The target is an acylphosphatase from Candidatus Woesearchaeota: MPDKCVRLVITGKVQGVGFREFARQRADCLSIKGYVRNRRDGSLEILALGDEKAVNSFIKECRRGPLMTHIEGFKESAADPAECSSDEDEDGFYVRGL

The starting design is a helical minibinder of 84 residues: SLASFFSEDFLEEIRAVASFLREAVENPSEEAYRKAREIKEKAKHHREASKKNKIYAALDAIVEKIADRLMRLFERNGIAEPSQ

The target's site includes loops at Gly16 to Gly18 and Gly65 to Thr69, along with helical residues such as Arg20, Glu21, Gln25, Arg26 and Arg64. Every structure and verdict on binding here comes from computation, with nothing measured. At the outset, the binder cannot be placed on the target with any confidence.

How does Ala32→Lys rate as a change to the binder? Neutral, most likely. The model finds no reliable binding position with either alanine or lysine at this spot in helix 2, so the starting design remains the running best.

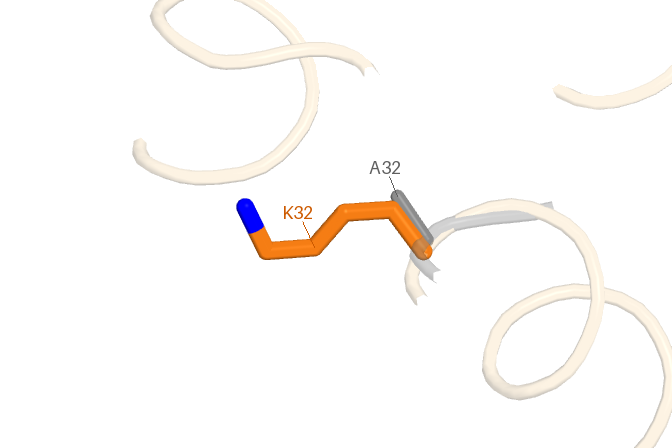
Ala32→Lys, with no target residue near enough to draw; close-ups show the old side chain in gray, the new one in orange and target residues in blue. These views use one predicted model apiece and draw its polar contacts as dashes; the description keeps to bonds found in a majority of the models.

Would His46→Asn be a step backward? No, a predicted step forward. The binder now settles onto the target, with Asn46 in helix 2 hydrogen bonding to the backbone of target Gly65. A compact amide may suit the edge of this loop better than a histidine ring. This variant becomes the running best.

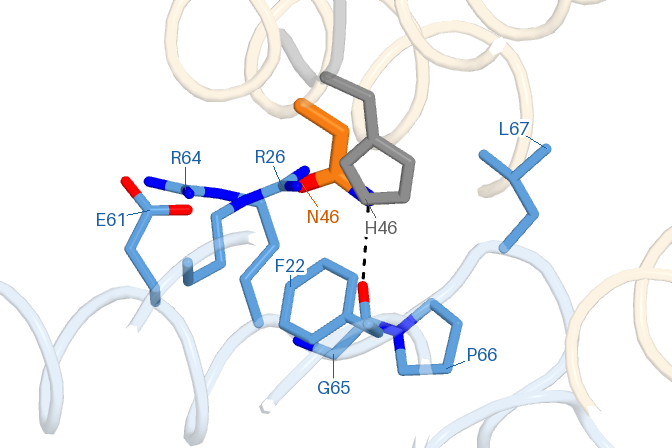
His46→Asn near target Arg26, Arg64 and Gly65.

Does Phe20→Ile favour binding or disfavour it? The prediction strongly disfavours it. Phe20, in the binder's helix 1, rests against target Met68, and with isoleucine the model can no longer place the binder confidently. Aromatic rings pair well with methionine, and a shorter, branched side chain probably cannot provide the same cover. Phe20 stays.

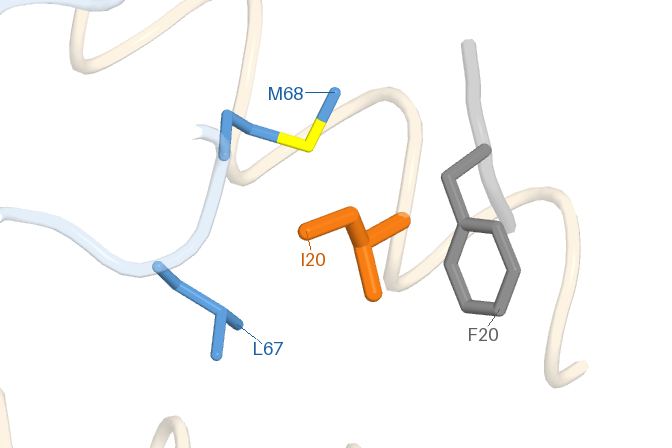
Phe20→Ile beside target Leu67 and Met68.

With Ala16→Val, would the binder hold the target more firmly? No, about as firmly as before, by the model's estimate. Both side chains lie against target Met68 from helix 1, so the extra bulk seems to fit without adding much. The running best keeps alanine.

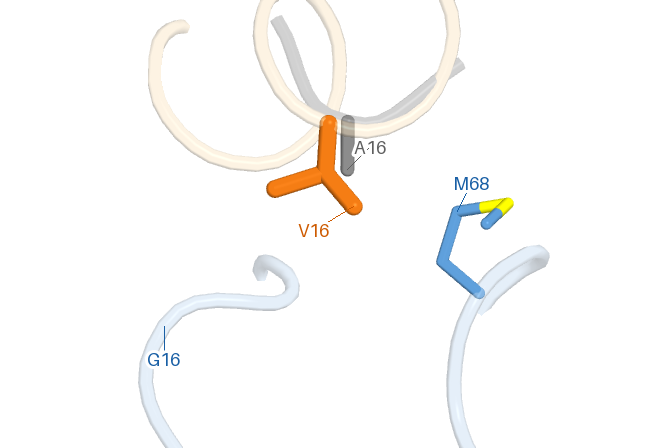
Ala16→Val between target Gly16 and Met68.

What should we make of Ile39→Leu? It is predicted to be beneficial. From helix 2, isoleucine reaches only target Met68, whereas leucine also meets Leu67, which may explain the gain. Elsewhere, binder Glu13 and Leu59 pick up contacts with target Pro66 and Leu67 respectively, and Asn46 bonds to target Arg64, though Tyr56 loses its hydrogen bond to target Glu21. The change carries forward.

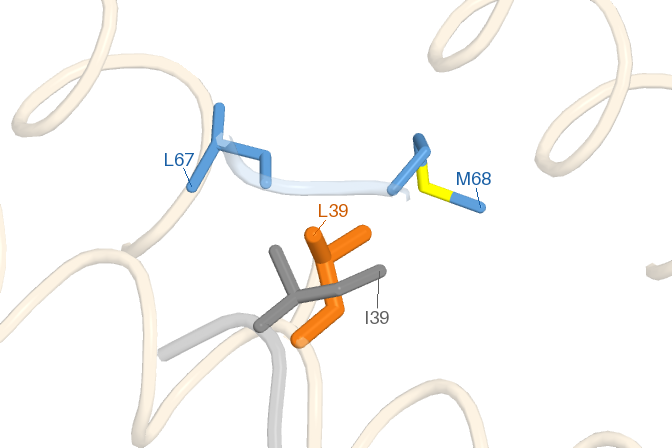
Ile39→Leu next to target Leu67 and Met68.

Would Phe10→Ala/Asn27→Arg/Leu39→Val/Asp60→Tyr set the binder back? No, the model calls it an advance. In helix 3, Tyr60 packs against target Leu67, which aspartate only grazed, and a ring is a more natural neighbour for leucine than a charge is. Ala10 sits closer to target Glu21 than phenylalanine did, Val39 eases away from target Leu67 and Met68, and loop position 27 stays off the interface.

Binder Lys35 also gains contact with target Met68, and His45 and Tyr56 bond to target Glu61 and Glu21 respectively, while Asn46 loses its hydrogen bonds. All four changes enter the running best, and none can be credited alone.

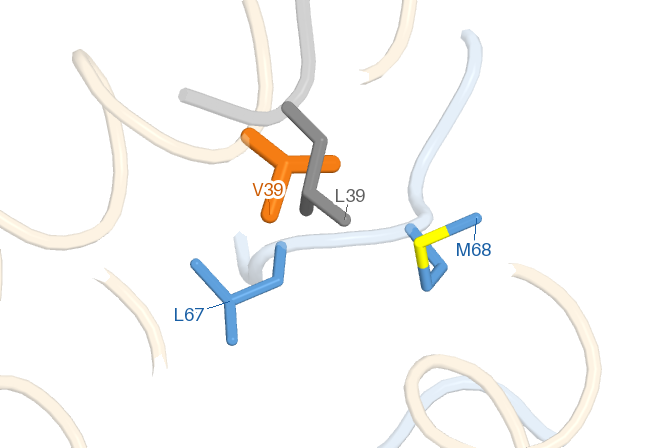
Leu39→Val alongside target Leu67 and Met68.

Does Ala16→Ile/Ser50→Ala/Lys52→Arg/Tyr60→His help binding or hinder it? It hinders it, according to the prediction. Ile16 adds target Val17 to its Met68 contact and His60 still meets target Leu67, but Arg52 loses a light touch on target Cys29. Ala50 has no hydroxyl to keep serine's hydrogen bond with target Arg26, and binder Tyr56 lets go of target Glu21. Those polar losses may be the cost, even though binder Asn46 now bonds to Arg26. The variant is dropped.

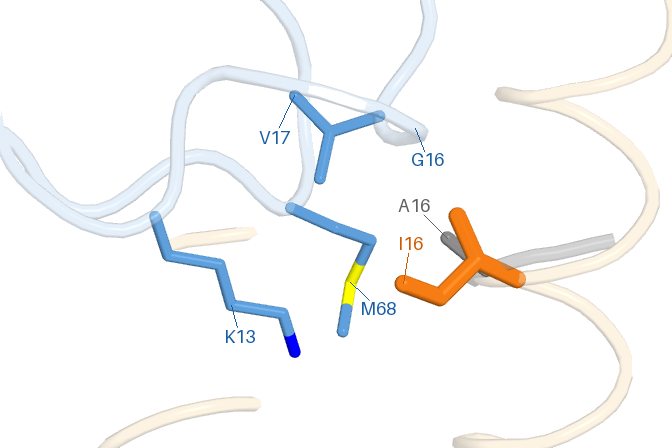
Ala16→Ile near target Gly16, Val17 and Met68.

Would Glu12→Gln/His45→Asp/Asn46→Ile/Ser50→Leu give a firmer grip? No, the predicted grip is far weaker, and the binder has no dependable placement. Gln12 lacks the charge for glutamate's salt bridge with target Arg20. Asp45 brings a negative charge to where histidine bonded with target Glu61 and Arg64. Ile46 and Leu50 replace polar side chains beside target Arg26, removing serine's hydrogen bond. Any of these could contribute, and none is kept.

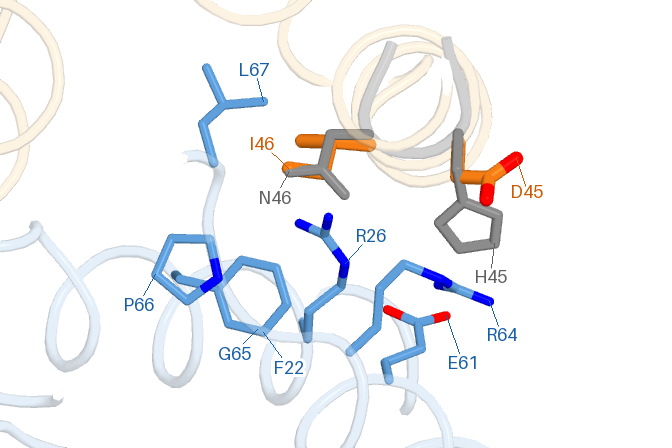
Asn46→Ile and His45→Asp facing target Arg26, Glu61, Arg64 and Gly65.

How does Glu13→Ile/Val17→Ala/Asn46→Tyr/Tyr56→Leu rate? Very harmful, most likely. Tyr46 gains packing and a hydrogen bond to the backbone of target Gly65, but much else slips. Ile13 gives up glutamate's bond to the backbone of target Leu67 and lies against target Glu21 and Phe22 instead. Ala17 hardly reaches target Leu67 and Met68, and Leu56 cannot hydrogen bond to Glu21. Binder Asp9 also ends up near that like-charged glutamate, suggesting that helix 1 has shifted unfavourably. The running best stands.

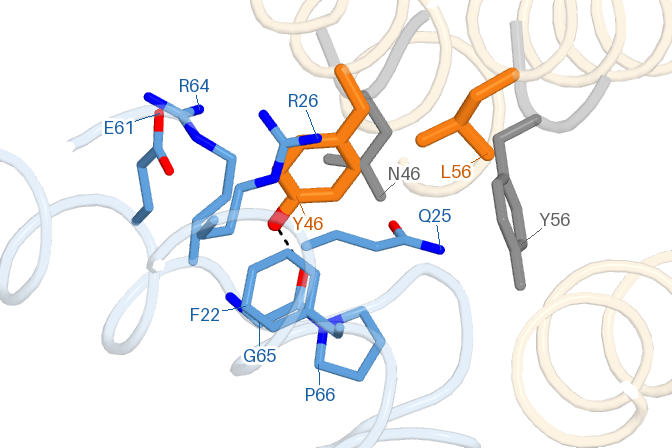
Asn46→Tyr and Tyr56→Leu near target Phe22, Gln25, Arg64 and Gly65.

Would Asn53→Asp cost the binder ground? No, in the model it is more like standing still. This loop asparagine only brushes target Gln25, and aspartate makes no lasting contact, so little seems to be at stake. Asn53 is retained.

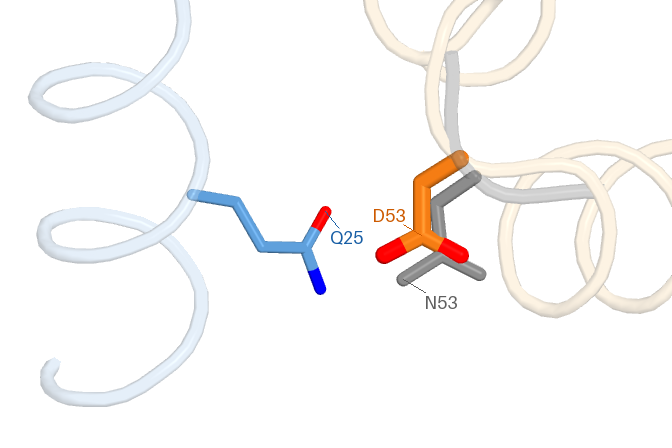
Asn53→Asp near target Gln25.

Is binding favoured or disfavoured by Ile14→Ala/Lys40→Arg/Val63→Ala/Asn77→Leu? Favoured, the model says. Positions 14, 40 and 77 make no consistent target contact before or after, and Ala63 in helix 3 touches target Leu67 less than valine did, so the changed residues' own contacts don't explain it. The binder may simply seat differently: Asn46 regains its bond to target Gly65, and the backbone of Ala49 bonds to target Arg26. This is the new running best.

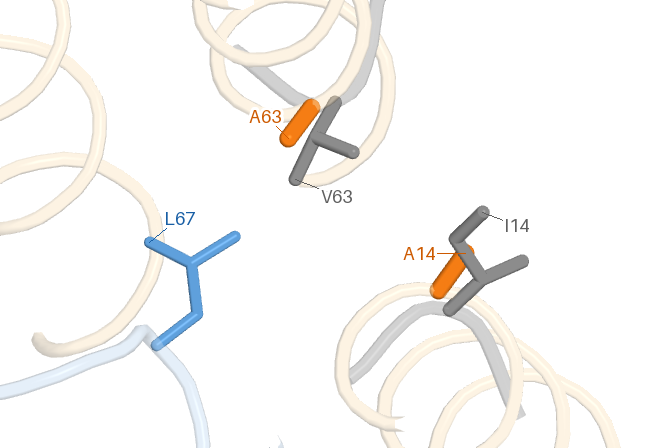
Val63→Ala and Ile14→Ala with target Leu67.

With Ala10→Phe/Val39→Ile/Tyr60→Asn/Ala63→Val, would the binder hold on more tightly? No, much less tightly, as modelled. Phe10 still meets target Glu21 and Val63 restores packing against target Leu67. However, Ile39 contacts target Met68 in place of Leu67, and Asn60 scarcely reaches Leu67. Binder Asn46 and Tyr56 also lose their bonds to target Gly65 and Glu21. Altered packing around the leucine may unsettle the wider interface, and the variant is set aside.

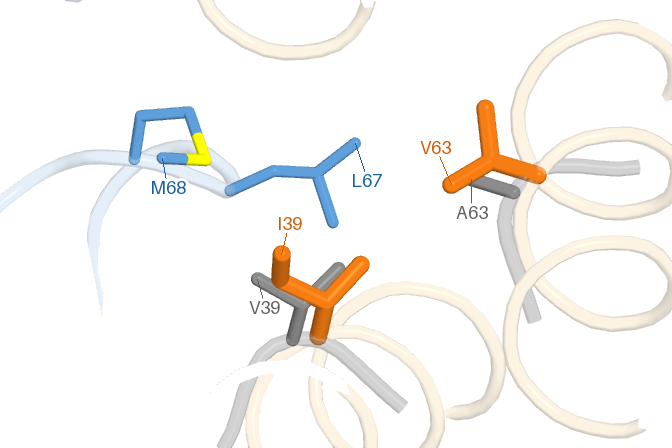
Val39→Ile and Ala63→Val around target Leu67 and Met68.

What is the verdict on Glu13→Asn/Ala16→Phe/Val39→Ile/Ala49→Gln? It is predicted to do serious harm, leaving the binder's position uncertain. Asn13 may be too short for glutamate's bond to the backbone of target Leu67. Phe16 and Gln49 add bulk where alanines sat against target Met68 and Arg26, and Ile39 replaces a valine that met Leu67. Crowding is plausible, but no single cause can be picked out. Nothing carries forward.

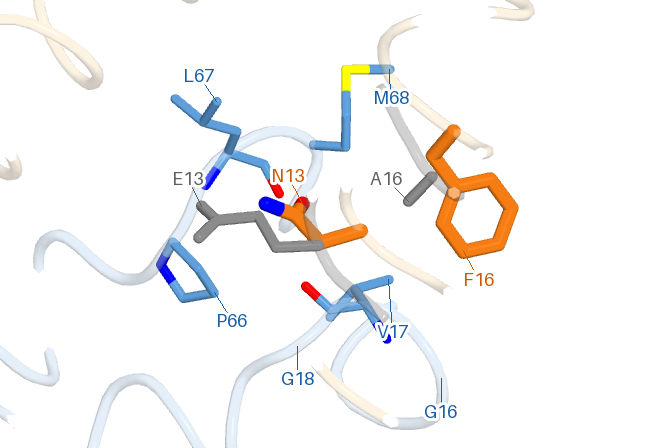
Glu13→Asn and Ala16→Phe near target Val17, Pro66, Leu67 and Met68.

Would Lys35→Thr be a step back? No, the computed result barely moves. The lysine's long chain lies against target Met68 from helix 2, while threonine only skims it, and binder Lys42 loses its bond to the backbone of target Pro66. These contacts appear dispensable, but with nothing gained, Lys35 stays.

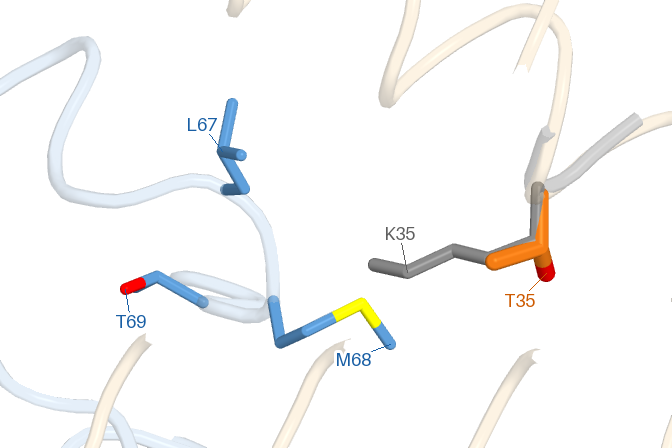
Lys35→Thr beside target Leu67, Met68 and Thr69.

Does Lys42→Glu work for binding or against it? Heavily against it, in the prediction. From helix 2, Lys42 hydrogen bonds to the backbone of target Arg64, Pro66 and Thr69 and lies along Arg64 and Leu67. Glutamate forms a salt bridge with Arg64, but it cannot donate hydrogen bonds to backbone carbonyls, which probably matters more. Binder Asn46 and Ala49 lose their bonds to the target too, while Ser50 gains one to target Gln25. The lysine remains.

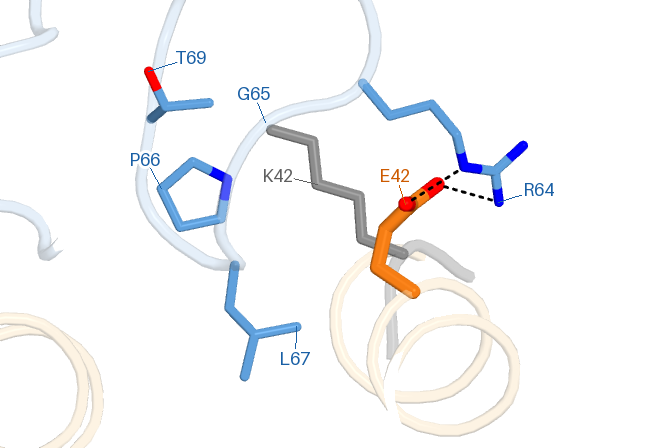
Lys42→Glu facing target Arg64, Pro66, Leu67 and Thr69.

Would Ala10→Ile/Glu12→Gln/Glu13→Val/Ala49→Lys make the binder hold more firmly? No, the expected hold is far weaker, with no trustworthy placement. Gln12 gives up the charge that pairs with target Arg20, and Val13 cannot bond through its side chain to the backbone of target Leu67. Ile10 adds bulk by target Glu21, and Lys49 puts a positive charge by target Arg26. The blame could be shared, and the running best is unchanged.

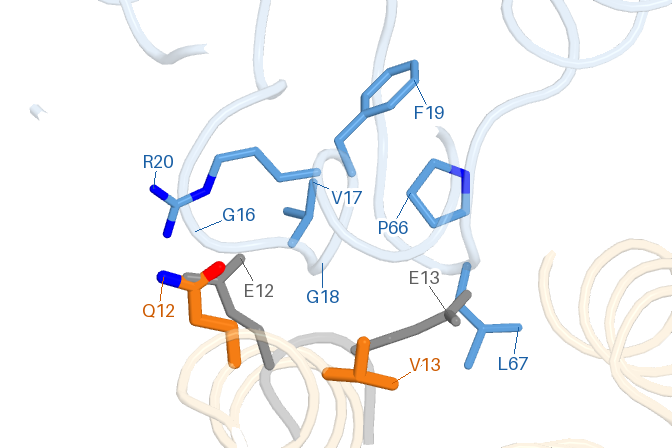
Glu12→Gln and Glu13→Val near target Gly18, Arg20, Pro66 and Leu67.

The best design overall is therefore the one reached with Ile14→Ala/Lys40→Arg/Val63→Ala/Asn77→Leu, which also carries Ala10, Arg27, Val39, Asn46 and Tyr60. It has a confidently modelled interface and is predicted to bind far better than the start: SLASFFSEDALEEARAVASFLREAVERPSEEAYRKAREVREKAKHNREASKKNKIYAALYAIAEKIADRLMRLFERLGIAEPSQ

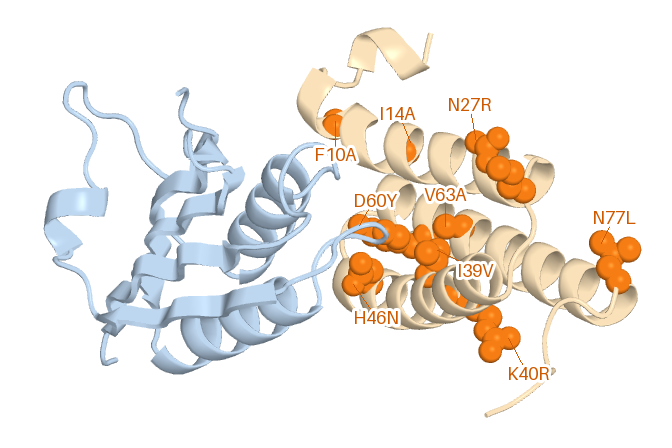
The final complex, with the target in pale blue, the binder in pale orange and side chains that differ from the start as orange spheres.

For this target, the predictions favour a hydrophobic cradle around its Leu67 and Met68. The binder builds it from an aromatic Phe20, a small residue at 16, Val17, leucine or valine at 39, and Tyr60. They also favour polar side chains that reach the backbone of the same loop: Lys42, Asn46 and Glu13. Single changes give the clearest support for Phe20, Lys42 and Asn46, and for leucine over isoleucine at 39.

Around that core, the favoured design sets acidic Asp9 and Glu12 against target Arg20, a small Ala49 and a hydrogen-bonding Ser50 against target Arg26, and Tyr56 against target Glu21, though the evidence here comes from contacts and combined changes. Binder positions 35 and 53 tolerate the replacements tried. The predictions warn most directly against isoleucine at 20 and a reversed charge at 42, and more tentatively against losing the glutamates at 12 and 13 or adding bulk at 49.